The target is the 8-oxo-dGTP pyrophosphatase MutT (NUDIX family) from Sphingobacteriaceae.

Target sequence: MQLKFFNIRSYGIMINHRNEILISDEIYHGQLFSKFPGGGMELGESLSDSLRREFMEECQLNLTSLNLLHITDTVVASIFDNSQVIGVYYQVFTDELLSIPTKTIAFDFEEDSQQSFRWVSLQNFKAEDLTFEMDQHAWNAIKGKIIT

Starting minibinder sequence: MTEEEEEAFKNLYEVIEEARKQAEGLSQKKILVLLYRKMRPYPNASAVFAILSAVAKQMKKDTTAEEIVDLLEEVVDELEEIAKNN

Backbone model:
């Protein structure tokens, strides 16, 4: 696939008081994948604005702070379009309680949803639990830096 | 093929046979999730994603759950043939 434009995607690593990490399970065009919450930056947004918007849209959470941990430094081709992806990974914090449903197994979608969230124990969480190699490499780079 | 590859293909065919028994009446989303869960121990997660993505690209709006399992078998057959000819 020929790369034609950049796609800047911001992601948030959120860890709760039980040392569990928030994981998004998604289905898109019949494809199942697990990733950190987040998404594409829109023109006119800062990286932090983009991530705050994504956490409000997906999780209904206001973030109190963001700590930048990693930026993709390899060429990553999107599997969904002709973009070259740059991932930006923050640890994120909130004073609010997550009010949306969470599930105990992957891809446990509610009937009308294309997204499902899980809290996963950090002790059990492995890079391979993330579908995309870009995210796996990011996790291996940052897991020793996260604040628990 | 390596012994590990042979075992992986054997496991994939077992998943296909088990999924075929359970496919009737499932929506496309439900059969894809069922397949993912059965395949997860075999092979690695990136391979599971790639295999199921190849299936998803061949699906149509009216493709039945049974037909999705048939598509999976076709993808796995092609992968096994490639691995044998390495």
């Amino acid at each position: 696939m020929q790369l034609k434009f950049f796609n800047i995607r911001s992601y948030g690593i959120m860890i709760n008081h039980r040392n569990e990490i928030l994981i998004s399970d998604e289905i898109y065009h019949g494809q199942l994948f697990s990733k950190f919450p987040g998404g594409g930056m829109e023109l006119g947004e800062s990286l932090s604005d983009s991530l705050r918007r994504e956490f409000m849209e997906e999780c209904q959470l206001n973030l109190t702070s963001l700590n930048l941990l990693h930026i993709t430094d390899t060429v990553v081709a999107s599997i969904f379009d002709n973009s070259q992806v740059i991932g930006v990974y923050y640890q994120v914090f909130t004073d609010e309680l997550l009010s949306i449903p969470t599930k105990t197994i992957a891809f446990d979608f509610e009937e009308d949803s294309q997204q499902s969230f899980r809290w996963v124990s950090l002790q059990n969480f492995k890079a391979e639990d993330l579908t995309f190699e870009m995210d796996q490499h990011a996790w291996n780079a940052i897991k020793g830096k996260i604040i628990t | 093929m390596t012994e590990e590859e042979e075992e992986a293909f054997k496991n994939l065919y077992e998943v296909i046979e088990e999924a075929r028994k359970q496919a009737e009446g499932l929506s496309q989303k439900k059969i894809l999730v069922l397949l993912y869960r059965k395949m997860r121990p075999y092979p690695n997660a990136s391979a599971v994603f790639a295999i199921l993505s190849a299936v998803a690209k061949q699906m149509k709006k009216d493709t039945t759950a049974e037909e999705i399992v048939d598509l999976l078998e076709e993808v796995v057959d092609e992968l096994e043939e490639i691995a044998k000819n390495n």

All structures and outcomes here are computed, with each variant judged from a predicted complex and none from a laboratory measurement.

## Variant 1: K29H

K29H, in the binder's second helix, is predicted to destabilize the complex severely. In the starting design, K29 lies against target I27 and F109 and hydrogen bonds to the backbone of target E111 and S113. With histidine there, the binder can no longer be placed reliably. The shorter, stiffer side chain probably cannot match lysine's combination of a greasy stem and a far-reaching polar tip.

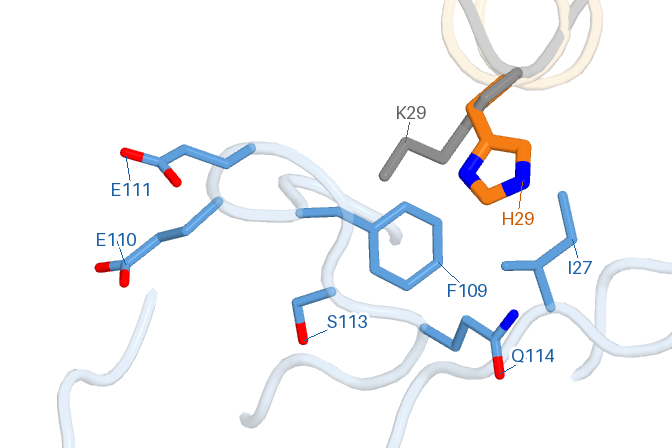
K29H near target I27, F109, E111 and S113, with the old side chain in gray, the new one in orange and target residues in blue. Throughout, dashed lines are the polar contacts of just the one model drawn; the text follows the consensus of the predictions, so the two can differ.

## Variant 2: R20K

With R20K in helix 1 of the binder, the predicted stability of the complex is essentially unchanged. Neither arginine nor lysine makes a lasting contact with the target, and the positive charge is preserved. The starting design remains the best so far.

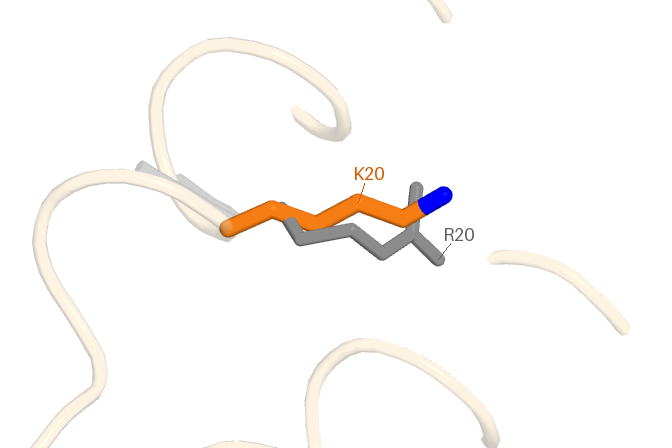
R20K, with no target residue close enough to be drawn.

## Variant 3: L32D

The helix 2 substitution L32D is predicted to cause a large destabilization. Binder L32 rests on target G30, a loop residue whose lack of a side chain lets a nonpolar group approach the backbone closely. The aspartate variant has no dependable binding arrangement, plausibly because a short, charged side chain covers this spot poorly and is costly to shield from water.

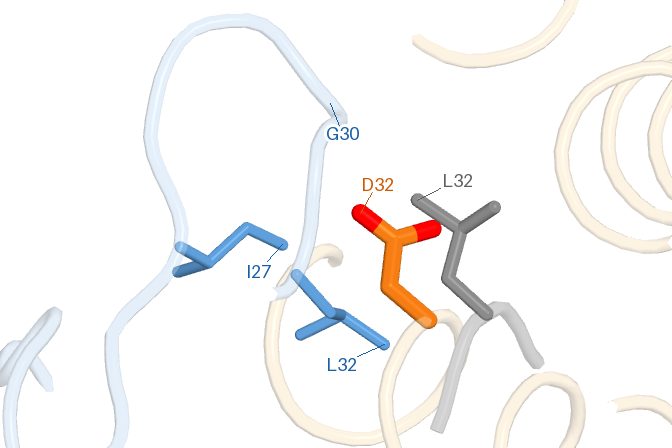
L32D alongside target I27, G30 and L32.

## Variant 4: K29L

K29L is predicted to destabilize the complex, though less than K29H does. Leucine keeps the contacts with target I27 and F109 but cannot form lysine's hydrogen bonds to the backbone of target E111 and S113. A new contact between binder N44 and target E128 does not make up the difference. Position 29 appears to need its polar tip as well as its hydrocarbon stem.

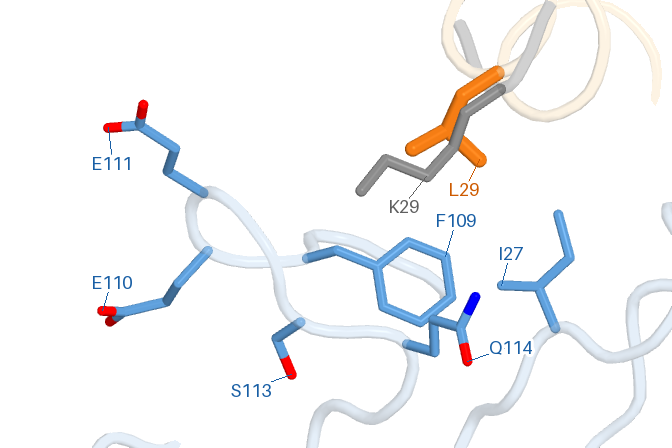
K29L among target I27, F109, E111 and S113.

## Variant 5: K38L and Q58A

Together, K38L in helix 2 and Q58A in helix 3 are predicted to stabilize the complex. Neither position touches the target consistently, before or after. Elsewhere, binder K30 gains a salt bridge with target E111, while binder F49 loses its packing with target Q31 and L32, and binder S53 its packing with Q31.

These mixed changes do not clearly explain the gain. Leucine and alanine both suit helices and might steady the binder's fold, but their contributions cannot be separated. This variant becomes the best design so far, and both substitutions are carried forward.

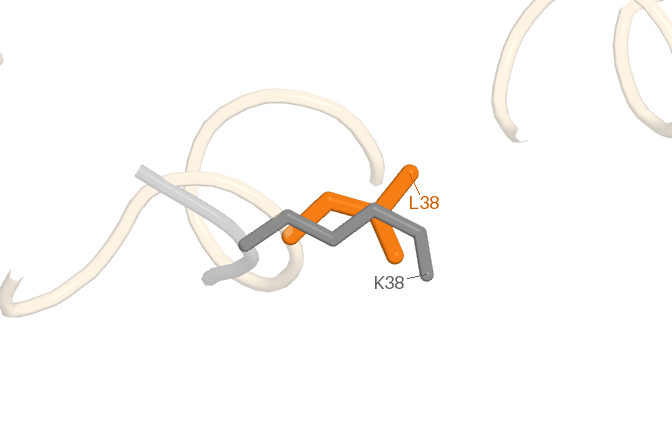
K38L, with no target residue within drawing range.

## Variant 6: R20K and A54H

Adding R20K and A54H to the best design so far is predicted to destabilize the complex. Neither site has a steady target contact with either side chain, so the contacts offer no explanation. R20K alone was neutral in the starting design, which casts suspicion on the bulkier histidine in helix 3, although A54H is not tested by itself.

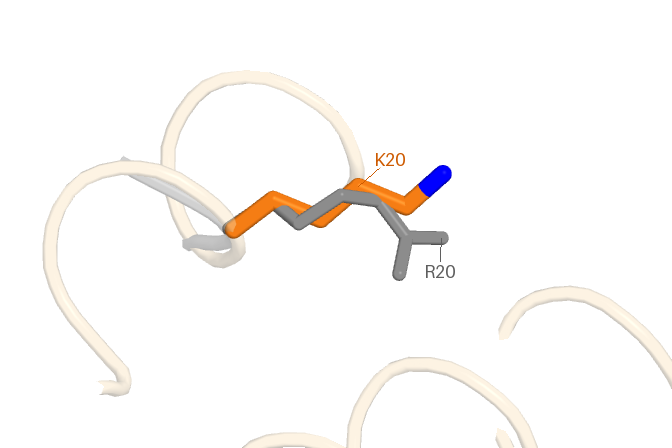
R20K, shown without target residues because none lies near enough.

## Variant 7: F49S and A56H

A large destabilization is predicted for F49S with A56H, both in helix 3. In the best design so far, binder F49 nestles against target T131 and F132, and binder A56 sits against target G30. The variant's position on the target is uncertain. Serine removes a broad aromatic surface, while histidine adds bulk next to the target backbone, and either could be responsible.

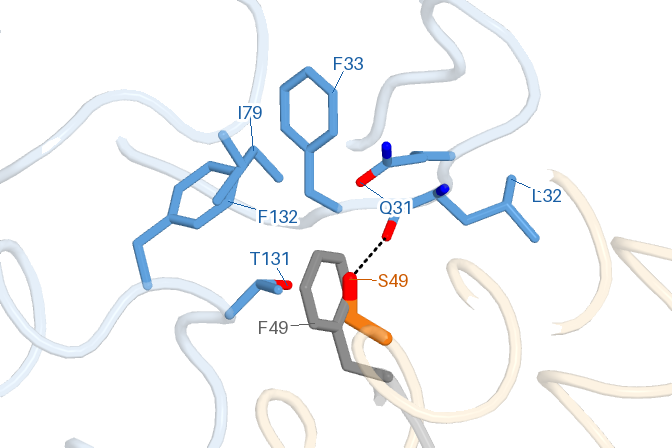
F49S with target Q31, L32, F33, I79, T131 and F132.

## Variant 8: Y36S

Y36S, in helix 2, is predicted to destabilize the complex strongly. The ring of binder Y36 lies against target L32 and F107, and without it no reliable binding arrangement emerges. Serine retains a hydroxyl group but is far too small to span these nonpolar side chains, which suggests that the ring supplies much of tyrosine's value here.

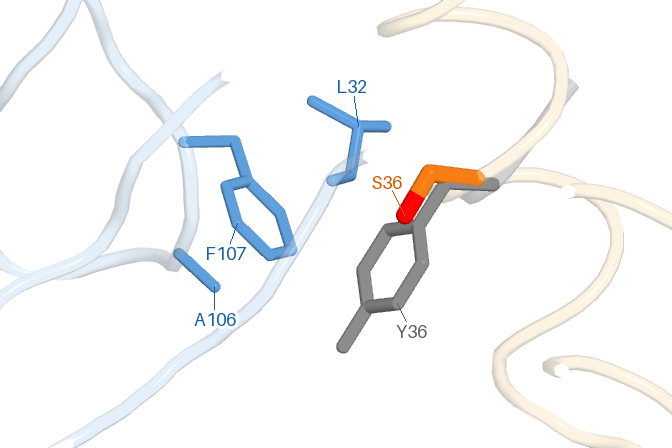
Y36S laid onto the earlier design's pose, near target L32, A106 and F107.

## Variant 9: R37Q and A56I

Combining R37Q with A56I is predicted to destabilize the complex by a wide margin. Like arginine, glutamine at binder position 37 leans on target I105 and hydrogen bonds to the backbone of target A106. Isoleucine at binder position 56 keeps the contact with target G30 and also reaches Q31.

Farther away, binder K29 loses its hydrogen bonds to the backbone of target E110 and E111, and binder K30 loses its salt bridge with E111. Binder N44 and A45 engage target E128, but binder R40 comes close to the like charge of target R118. The binder may have shifted unfavorably, though neither substitution can be singled out as the cause.

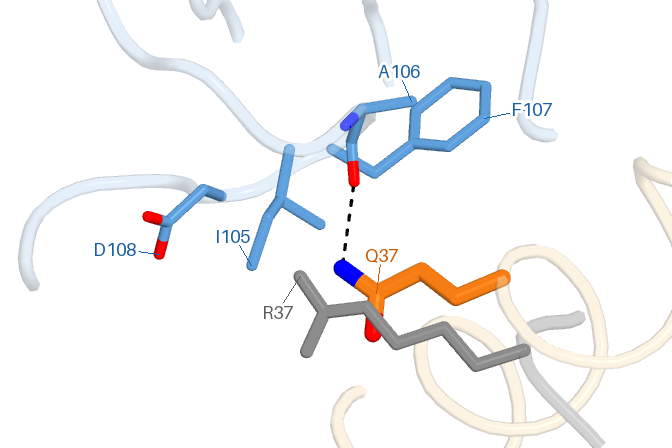
R37Q beside target I105, A106, F107 and D108.

## Variant 10: R37Y

On its own, R37Y is predicted to destabilize the complex. Tyrosine still hydrogen bonds to the backbone of target A106 and now rests against that residue, but arginine's contact with target I105 is gone. A rigid ring may follow this loop less well than a long, flexible chain, and the loss of positive charge could also matter.

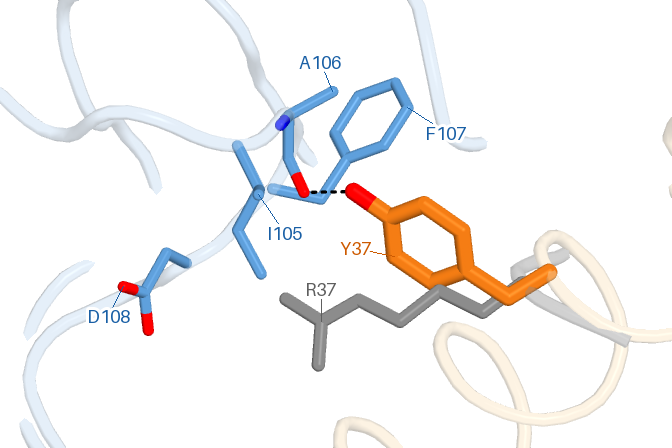
R37Y next to target I105, A106, F107 and D108.

## Variant 11: S53M and A56F

The helix 3 pair S53M and A56F is predicted to be heavily destabilizing. Binder S53 hydrogen bonds to target Q31, and binder A56, about a turn along the helix, meets target G30. With both enlarged, the modelled complex has no well-defined arrangement. Methionine gives up the hydroxyl group, and the added bulk at either site could hold the helix away from the target.

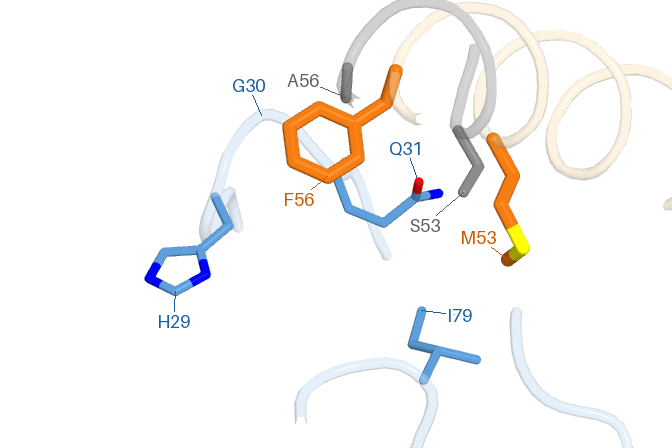
S53M and A56F with target H29, G30, Q31 and I79.

## Variant 12: R37N and V76I

R37N with V76I is predicted to destabilize the complex greatly. Asparagine only grazes target A106, losing arginine's hydrogen bond to that backbone and its contact with target I105. The hydrogen bond from binder K29 to the backbone of target E110 also disappears, as does the salt bridge from binder K30 to target E111. Binder position 76, in helix 4, stays clear of the target. Asparagine's short reach is the likelier cause, but an effect of V76I on the fold cannot be excluded.

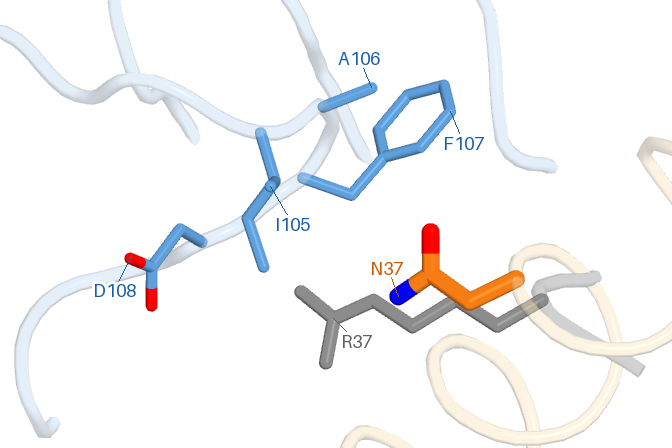
R37N near target I105, A106, F107 and D108.

## Variant 13: S53Y and A56H

For S53Y with A56H, the prediction is a large destabilization. Rings replace the small binder side chains that hydrogen bond to target Q31 and touch target G30, and the binder's placement becomes unreliable. Tyrosine has a hydroxyl group but holds it much farther from the helix than serine does. As in variant 11, crowding is a reasonable inference, without showing which position is more sensitive.

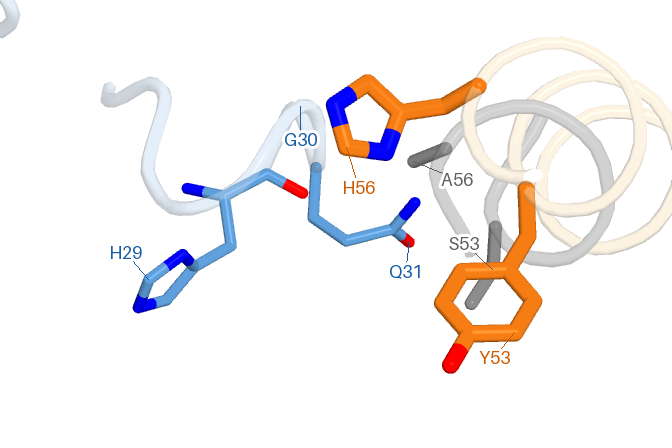
S53Y and A56H beside target H29, G30 and Q31.

## Variant 14: V33A

Trimming the binder's helix 2 with V33A is predicted to destabilize the complex substantially. Valine contacts target L32, F107 and F109, whereas alanine reaches only F107, and the salt bridge between binder K30 and target E111 is lost too. New contacts of binder L32 with target L32 and of binder A45 with target E128 do not compensate. Valine's branched side chain seems to fill a nonpolar hollow that alanine leaves partly empty.

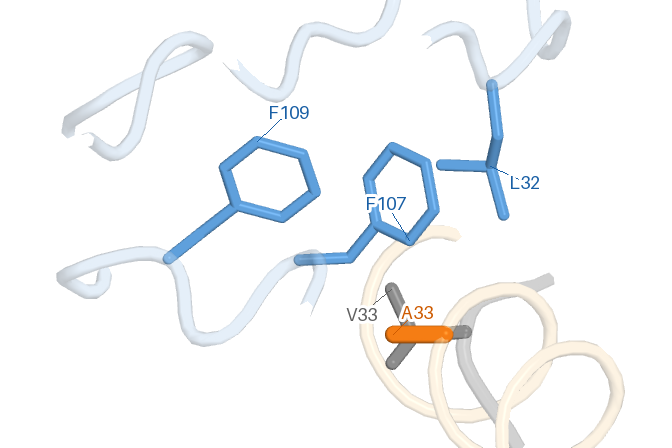
V33A with target L32, F107 and F109.

## Variant 15: P43F

P43F, in the loop between binder helices 2 and 3, is predicted to stabilize the complex strongly. Neither proline nor phenylalanine holds a steady contact with the target, but the neighboring residues change. Binder R40 recovers the salt bridge with target D129 that it had in the starting design, binder A45 forms a backbone-to-backbone hydrogen bond with target E128, and binder F49 meets target Q31 again. Meanwhile, binder K29 loses its hydrogen bonds to the backbone of target E110 and E111, and binder K30 its salt bridge with E111.

The effect appears indirect: removing proline's backbone constraint, or adding a ring that can settle against the binder itself, may position the loop better. P43F joins K38L and Q58A in the best design so far.

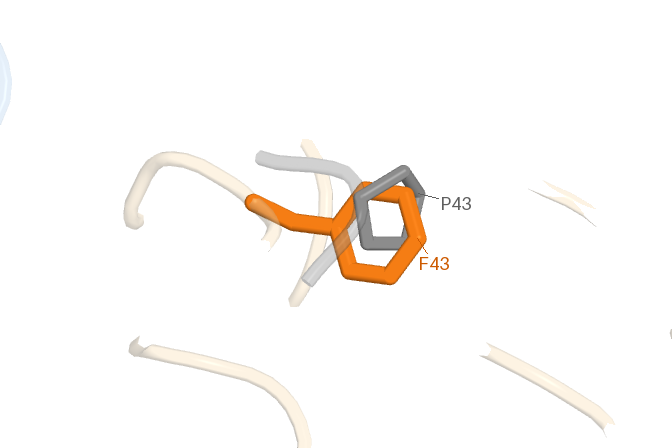
P43F, with no target residue near enough to appear.

## Variant 16: L32M and V33M

Introducing L32M and V33M into the new best design is predicted to destabilize the complex sharply. Binder M32 only brushes target G30 and L32, where leucine sat firmly on G30. Binder M33 keeps target F107 and F109 but loses valine's contact with target L32. Both replacements are nonpolar, so shape probably matters here as well, though the loss cannot be assigned to one of them.

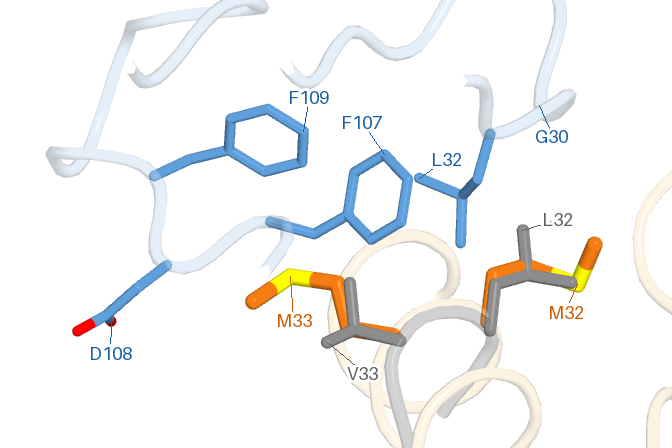
L32M and V33M among target G30, L32, F107 and F109.

## Variant 17: K29F

A large destabilization of the complex is predicted for K29F. Phenylalanine preserves the contacts with target I27 and F109 but cannot make lysine's hydrogen bond to the backbone of target S113. Histidine, leucine and phenylalanine have all fallen short here, consistent with a need for a long, flexible side chain ending in a charged hydrogen bond donor.

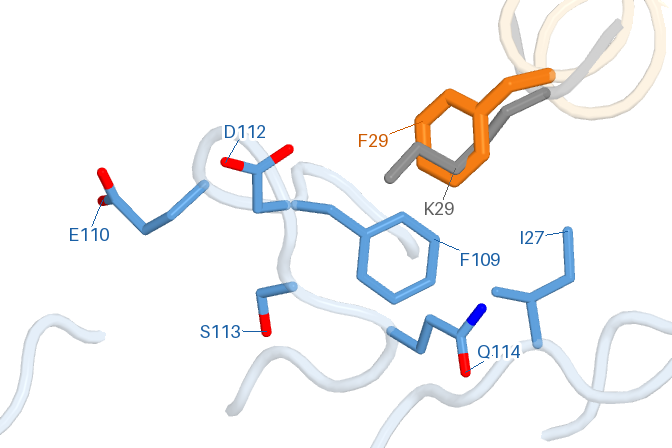
K29F with target I27, F109, E110, D112 and S113.

## Variant 18: V33L and Y36I

V33L with Y36I is predicted to destabilize the complex severely. Binder V33 and Y36 both lie against target L32 and F107, with V33 also reaching F109, and the variant yields no trustworthy binding arrangement. Leucine may overfill valine's space, isoleucine may cover too little of the surface under tyrosine's ring, or both may happen.

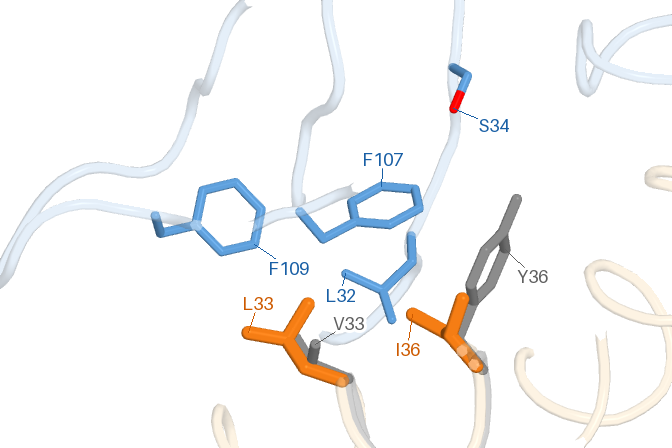
V33L and Y36I laid onto the earlier design's pose, near target L32, S34, F107 and F109.

## The final design

The best design overall is variant 15, which carries K38L, P43F and Q58A. Its modelled interface is confident, and its complex is predicted to be far more stable than that of the starting design.

Final sequence: MTEEEEEAFKNLYEVIEEARKQAEGLSQKKILVLLYRLMRPYFNASAVFAILSAVAKAMKKDTTAEEIVDLLEEVVDELEEIAKNN

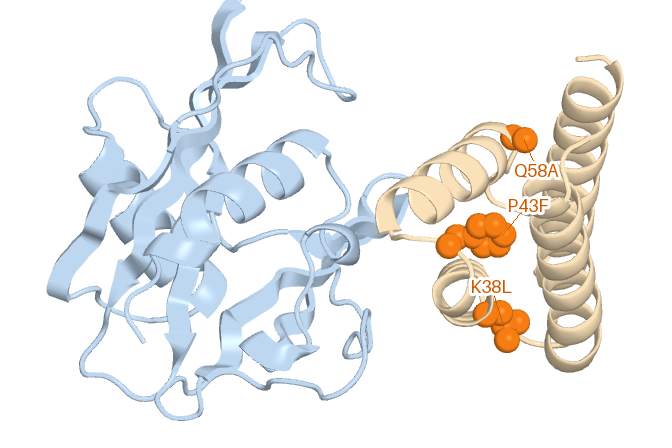
The whole final complex, with the target in pale blue, the binder in pale orange and side chains that differ from the start as orange spheres.

## What this target wants from a binder

The predictions favor a closely fitted nonpolar center on binder helix 2: leucine at 32 against target G30, and valine at 33 and tyrosine at 36 against target L32 and F107, with the valine also meeting F109. Beside these, they favor the long, positively charged K29 and R37. Their stems lie on target I27 and F109, and on I105, respectively, and they hydrogen bond to the target backbone at S113 and A106.

On binder helix 3, F49 spreads over target Q31, L32, F33, I79, T131 and F132, while the small S53 and A56 fit against target Q31 and G30. The predictions favor keeping all three, although they were changed only in pairs. Around the connecting loop, the best design engages target E128 and D129 through binder R40, N44 and A45, none of which was itself substituted.

The changes that the predictions disfavor are placing an acidic residue at binder position 32, shrinking 33 or 36, replacing the basic side chains at 29 or 37, and enlarging 53 and 56 together. The predicted gains come from positions with no steady target contact, above all phenylalanine in place of proline at 43, with the contacting side chains left as they were.